Student: How does this starting minibinder sit on its target, a TIGR00725 family protein from an unclassified Helicobacter?

Target: MKIIAVCGNASTKGLSETTLELAYEAGKAIIDNGYTLACGGLGGLMELACKGARDSKNHKPNTIIGILPNYDRSIANPYVDLALPIGFDMARNLSLVSLSHAVIAVGGGSGTLNELSASWQLGKLIVGLGSEGYAGKLAGSKLDDRREDMIYKASSAKEALDIINSKLPLYEGKFFTGIKK

Starting binder: DPFEHADEAIKLAVEAALKIAKTDKKLMKEYKKLRKKAKKSGDLDERLDMVEDFMKDVHKKYQ

Predicted complex (target, then binder):
Amino acid sequence: MKIIAVCGNASTKGLSETTLELAYEAGKAIIDNGYTLACGGLGGLMELACKGARDSKNHKPNTIIGILPNYDRSIANPYVDLALPIGFDMARNLSLVSLSHAVIAVGGGSGTLNELSASWQLGKLIVGLGSEGYAGKLAGSKLDDRREDMIYKASSAKEALDIINSKLPLYEGKFFTGIKK
Amino acid sequence: DPFEHADEAIKLAVEAALKIAKTDKKLMKEYKKLRKKAKKSGDLDERLDMVEDFMKDVHKKYQ
């Protein structure tokens, strides 16, 4: 199983239609390419990505995972098909990125920045998708000098998945939960 | 097993959470026992209820 995290705003407020479409298309493309989607399981861009994943003709049960901040599985958006009651509130962001093989960020405020920073420190393959939010601002850049790669830039869901398909083998065997010593 | 994919996803998520919480290896062993027991259920909701109860107990320990 290969898990692609989608990180983005929990609300669509103030986001362009282009950014909303990118979230939906990223979710669909993840499933189209035979990956499993994981996210925080709530609303906004997460919900749109889950909806896109559901709309894939390649969709299979339990391939759209919500890593939830509490133990109430019913808070998951309606397109999640495996709601996981992990808990730990905002700290679940670390669980989400830690269990994922790659991360796609779309839009994003401070919560997405938290996930991008954690993904960077954990040695994950990271794609910033589109031009809005921290995903757009950080796409094509390094957060610091600890890594030789970058947050890769994509302008479409297809480009994001092309990057993941080509680069993911370079990250296999480098799973790092290096938050603890 | 129609839940093999779900069970592997559950395992990855729980183990990540336990490592992030810097829990002792006793909790990891308890989860492995729980996972064996949960896999005997033919109902995914029953498996998820068992995981939910486990994660609640972990949370109480680390409040």
């Amino acid at each position: 199983m290969k898990i692609i995290a989608v990180c983005g705003n929990a609300s669509t407020k103030g986001l362009s239609e282009t950014t909303l479409e990118l979230a939906y298309e990223a979710g669909k493309a993840i499933i189209d390419n035979g990956y499993t989607l994981a996210c925080g399981g709530l609303g906004g861009l997460m919900e749109l990505a889950c909806k896109g994943a559901r709309d894939s003709k390649n969709h299979k049960p339990n391939t759209i995972i919500g890593i939830l901040p509490n133990y109430d599985r019913s808070i998951a958006n309606p397109y999640v098909d495996l709601a996981l009651p992990i808990g730990f509130d905002m700290a679940r962001n670390l669980s989400l990125v830690s269990l994922s093989h790659a991360v796609i960020a779309v839009g994003g405020g401070s919560g997405t920045l938290n996930e991008l920073s954690a993904s960077w420190q954990l040695g994950k393959l990271i794609v910033g998708l589109g031009s809005e939010g921290y995903a757009g601002k950080l796409a094509g850049s390094k957060l610091d000098d600890r890594r030789e790669d970058m947050i890769y830039k994509a302008s479409s869901a297809k480009e994001a998945l092309d990057i993941i398909n080509s680069k993911l083998p370079l990250y296999e065997g480098k799973f790092f939960t290096g938050i603890k010593k | 097993d129609p839940f093999e994919h779900a069970d592997e996803a559950i395992k990855l998520a729980v183990e990540a959470a336990l490592k992030i919480a810097k829990t002792d290896k006793k909790l990891m062993k308890e989860y492995k026992k729980l996972r064996k027991k949960a896999k005997k259920s033919g109902d995914l909701d029953e498996r998820l209820d068992m995981v939910e109860d486990f994660m609640k107990d972990v949370h109480k320990k680390y409040q």

Tutor: It uses two helices. Helix 1 runs from binder H5, against target M1, T36 and T63, to binder I20, against target L94 and S95. On helix 3, binder D45, D49 and E52 form salt bridges with target R73, while binder M55, K56 and H59 gather around target Y71. All structures and binding effects here are computed, not measured.

Student: What does the binder replacement M55I do?

Tutor: Computed binding goes down sharply. Isoleucine still touches target Y71 and I86, but binder A13 loses target I86, and binder H59 gains target G87 and F88. The branched side chain may shift how the helices sit. M55 stays.

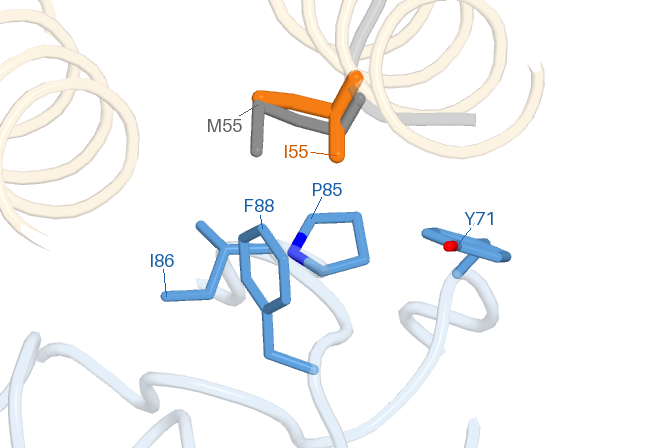
M55I by target Y71, I86 and F88, with the old side chain gray, the new one orange and target residues blue. The close-ups each come from a single predicted structure, whose polar contacts are dashed; the text counts only contacts that most of the models share.

Student: And A6V/E8D?

Tutor: This variant is predicted to bind more weakly and is dropped. Position 8 still meets target M1, but position 6 loses target L82, and binder A9 loses target I65. Valine may be too bulky here, though neither replacement is isolated.

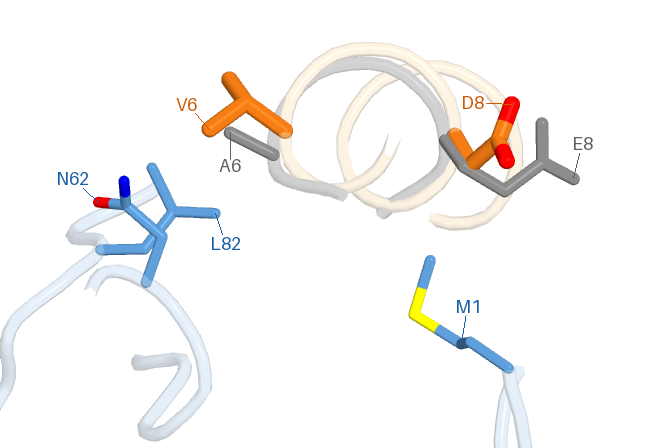
A6V/E8D with target M1, N62 and L82.

Student: What about L48A?

Tutor: It is predicted to be very damaging. Leucine rests against target R73 and L82, and with alanine the binder cannot be placed reliably. Its nonpolar bulk probably anchors helix 3, so L48 remains.

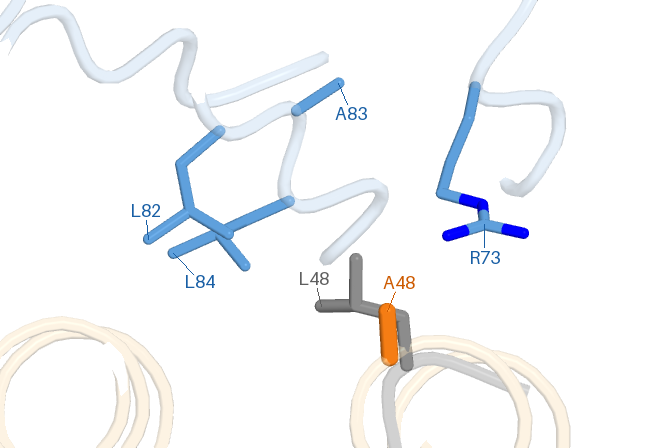
L48A beside target R73, L82, A83 and L84.

Student: How does A16I/A17T fare?

Tutor: Computed binding goes up, making this the parent sequence, on which the next replacements build. Position 16 trades target S95 for S98, L99 and I179. Binder A17 only grazes target I86, F88 and S95, whereas threonine lies against the first two and hydrogen-bonds to the serine. Its methyl and hydroxyl seem suited to this mixed patch.

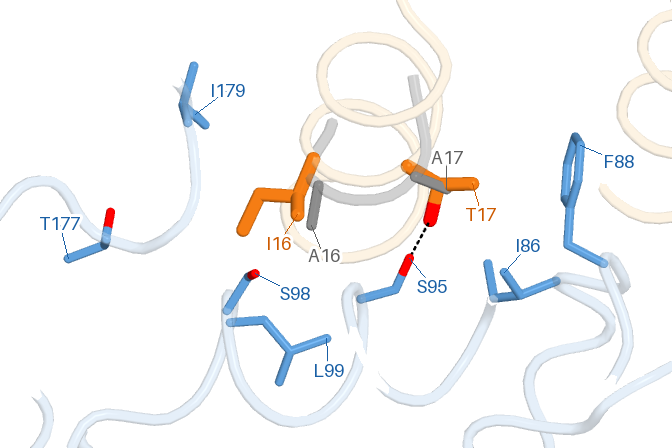
A16I/A17T among target I86, F88, S95, S98, L99 and I179.

Student: What happens with A6S?

Tutor: It is computed to be unfavorable, so alanine stays. Serine keeps target L82 and turns a simple contact with target N62 into a hydrogen bond. That bond may not repay the cost of stripping water from the hydroxyl.

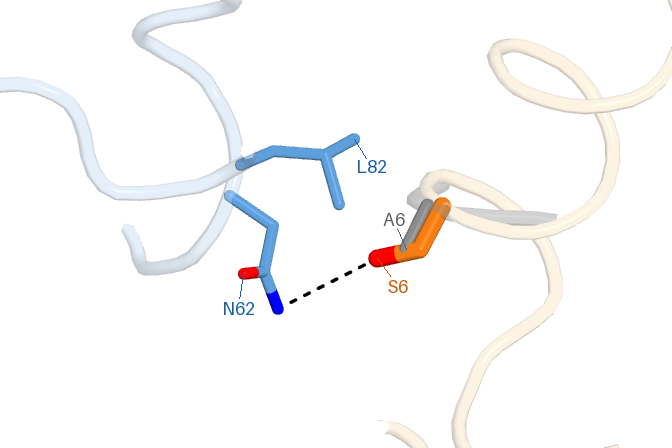
A6S next to target N62 and L82.

Student: And L27F, on helix 2?

Tutor: The variant is predicted to bind more tightly and becomes the parent sequence. Neither side chain touches the target consistently, so contacts don't explain it. Phenylalanine might help the binder's own packing.

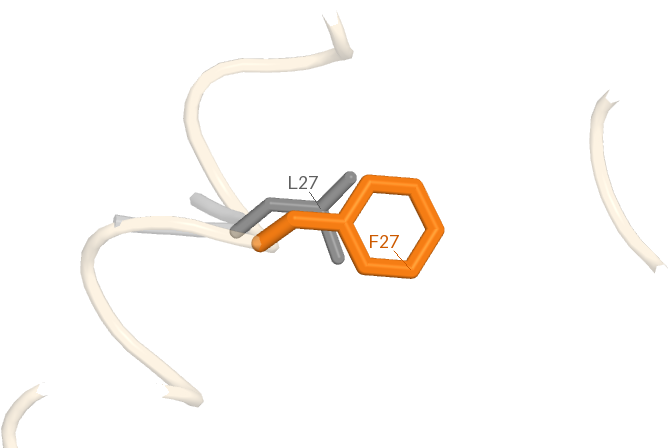
L27F, with no target residue close enough to draw.

Student: What does D1S/I20L do?

Tutor: Computed binding hardly moves, and the parent sequence stands. Position 1 makes no lasting target contact either way. Leucine at 20 keeps target L94 and I179 and adds S95, suggesting that either aliphatic shape serves.

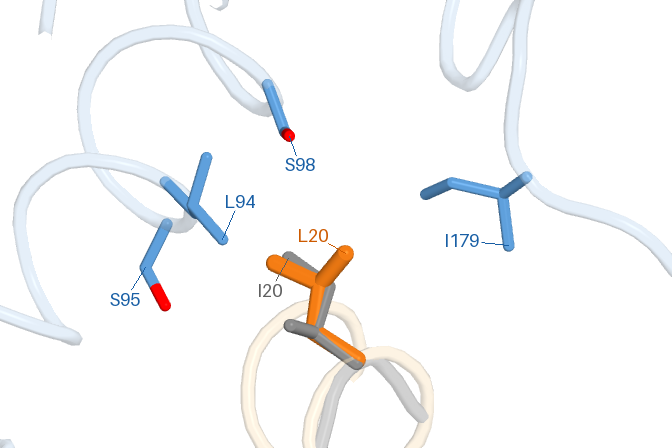
I20L near target L94, S95, S98 and I179.

Student: How about A6P/A13F?

Tutor: The pair is computed to be strongly unfavorable and is discarded. Binder A6 touches target N62 and L82, and binder A13 touches target I86, but the variant has no dependable bound arrangement. Proline could distort helix 1, phenylalanine could crowd the interface, or both.

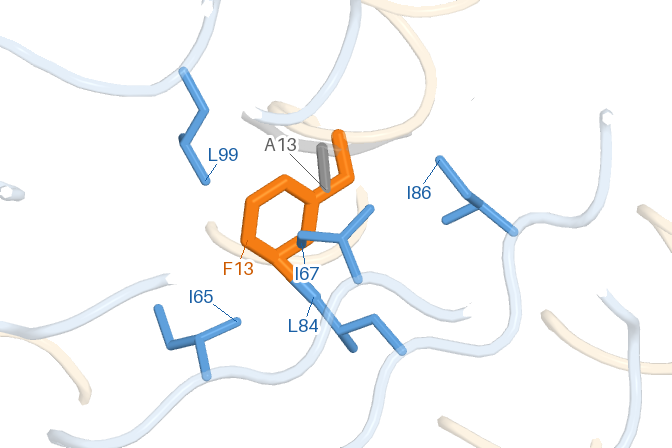
A13F facing target I65, I67, L84, I86 and L99.

Student: What if alanine returns at 16, in I16A/D24P?

Tutor: That is predicted to be tolerated, without gain, so the parent sequence keeps I16 and D24. Alanine retains target L99 but loses S98, and loop position 24 stays off the interface. This hints that T17 matters more in A16I/A17T, though the proline clouds the comparison.

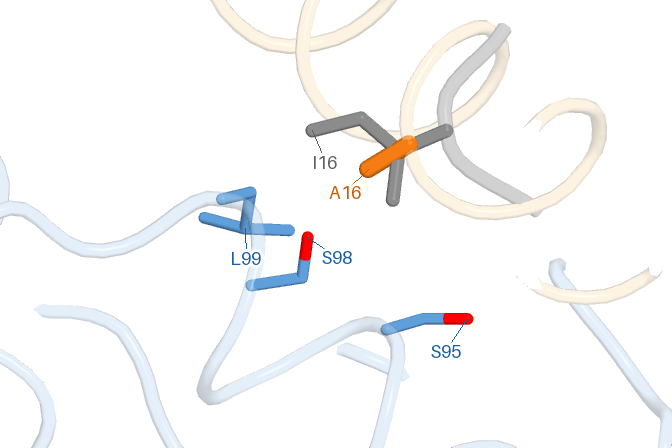
I16A alongside target S95, S98 and L99.

Student: And A21L/H59N?

Tutor: It is predicted to be advantageous and is carried forward. Leucine, like alanine, meets target F88, but offers more nonpolar surface. Binder H59 only leans on target Y71 in the parent sequence, whereas asparagine also hydrogen-bonds to it and reaches target F88. The backbone of binder M55 gains a hydrogen bond to that tyrosine too. Either replacement could be responsible.

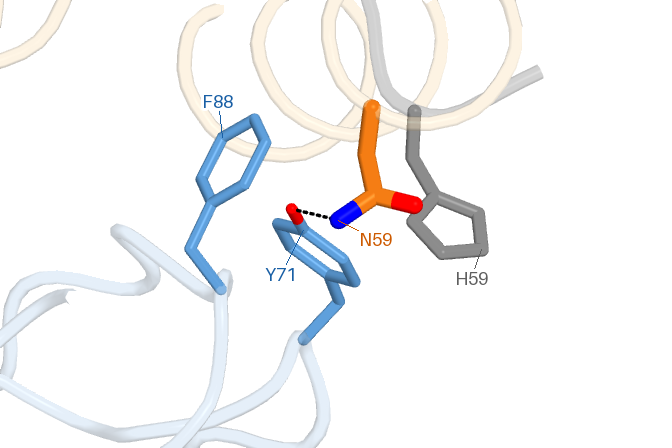
H59N with target Y71 and F88.

Student: What comes of P2S/E52A?

Tutor: Computed binding is about level, and neither is kept. Position 2 loses a faint touch on target N62. Position 52 keeps target P85 but gives up target Y71 and the salt bridge to R73. Binder D45, which gains a backbone hydrogen bond to that arginine, may compensate.

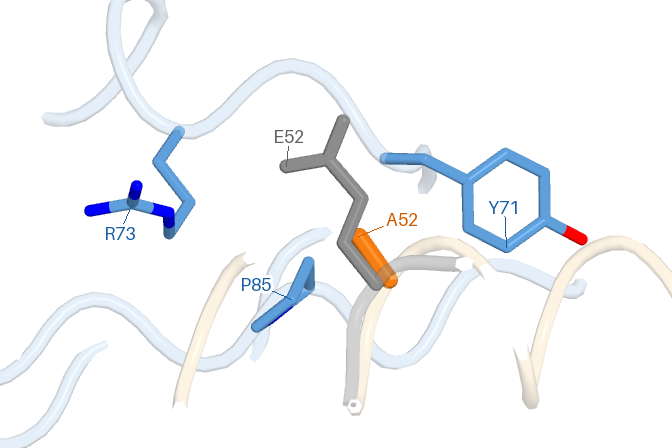
E52A near target Y71, R73 and P85.

Student: And H5L/E15K?

Tutor: Computed binding goes down steeply, and the variant, which has no credible docked position, is dropped. Binder H5 nestles against target M1 and T63 and hydrogen-bonds to target T36 and the N62 backbone, bonds a leucine side chain cannot make. Binder E15 has no regular target partner, so H5L is the likelier cause, though the charge reversal could contribute.

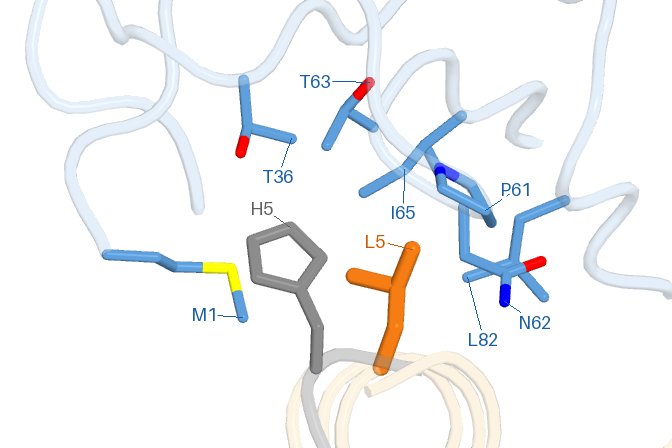
H5L, laid onto the parent sequence's pose, by target M1, T36, N62 and T63.

Student: What about D1S/K19S?

Tutor: It is computed to be roughly neutral and is not adopted. Position 1 again has no stable contact, and binder K19 merely brushes target T177, so serine probably has little to lose.

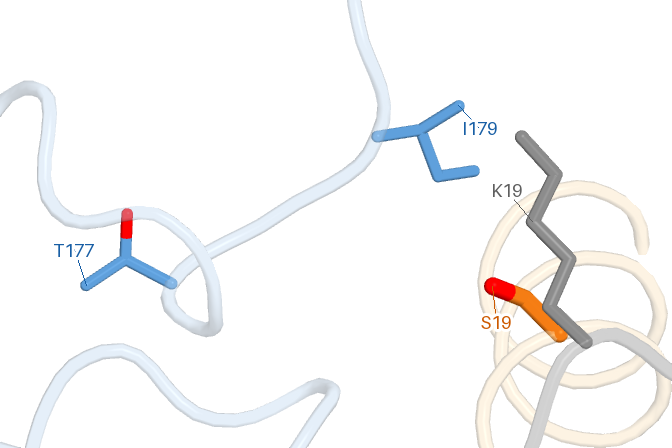
K19S beside target T177 and I179.

Student: How does P2S/K29R do?

Tutor: Predicted binding is essentially unchanged, so the parent sequence holds. Serine drops proline's glancing contact with target N62, and neither lysine nor arginine at 29 engages the target steadily.

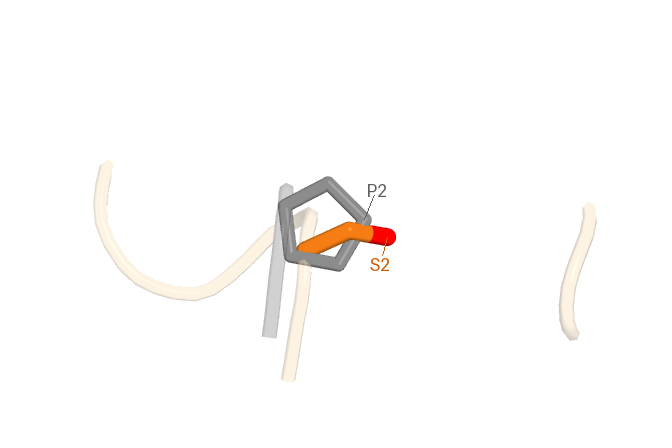
P2S, with no target residue near enough to show.

Student: And T23A?

Tutor: It is predicted to be tolerated but no better, so T23 stays. This loop position has no persistent target contact with either side chain.

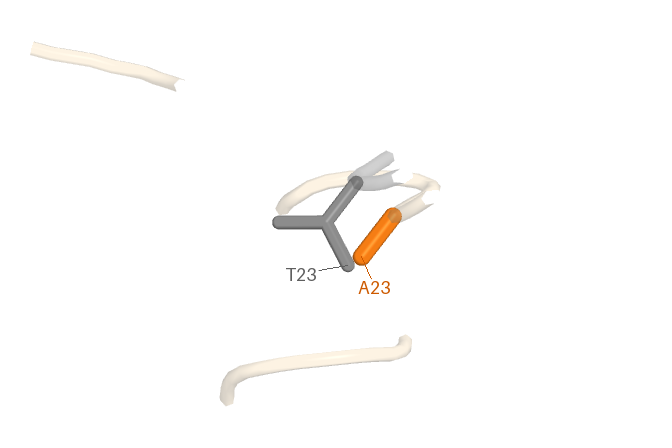
T23A, with no target residue within drawing range.

Student: Which design is best overall?

Tutor: The one carrying A16I/A17T/A21L/L27F/H59N. It is predicted to bind far more tightly than the start, with a confidently modelled interface.

Final binder: DPFEHADEAIKLAVEITLKILKTDKKFMKEYKKLRKKAKKSGDLDERLDMVEDFMKDVNKKYQ

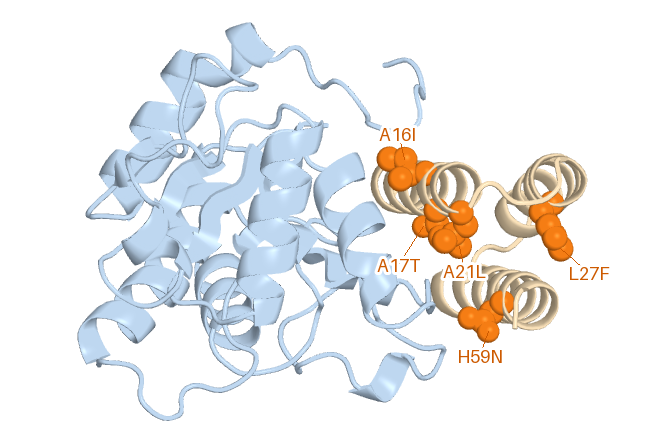
The final complex, with the target pale blue, the binder pale orange and side chains that differ from the start as orange spheres.

Student: So what does this target want from a binder?

Tutor: On helix 1, the predictions favor a hydrogen-bonding histidine at 5, facing target T36 and N62, and a small alanine at 6. Further along, they favor threonine at 17 for target I86, F88 and S95, with aliphatic side chains at 20 and 21 for target L94 and F88. Bulk at 16 appears optional.

On helix 3, they favor leucine at 48 against target R73 and L82, and methionine at 55 with asparagine at 59 around target Y71. Acidic side chains at 45, 49 and 52 pair with target R73, although the one at 52 seems dispensable. Away from the interface, phenylalanine is favored at 27, while the loop replacements appear to matter little.

The predictions argue against shrinking binder L48 to alanine, isoleucine at 55 and serine at 6. Valine or proline at 6, leucine at 5 and phenylalanine at 13 also look risky, though each appears only alongside another replacement.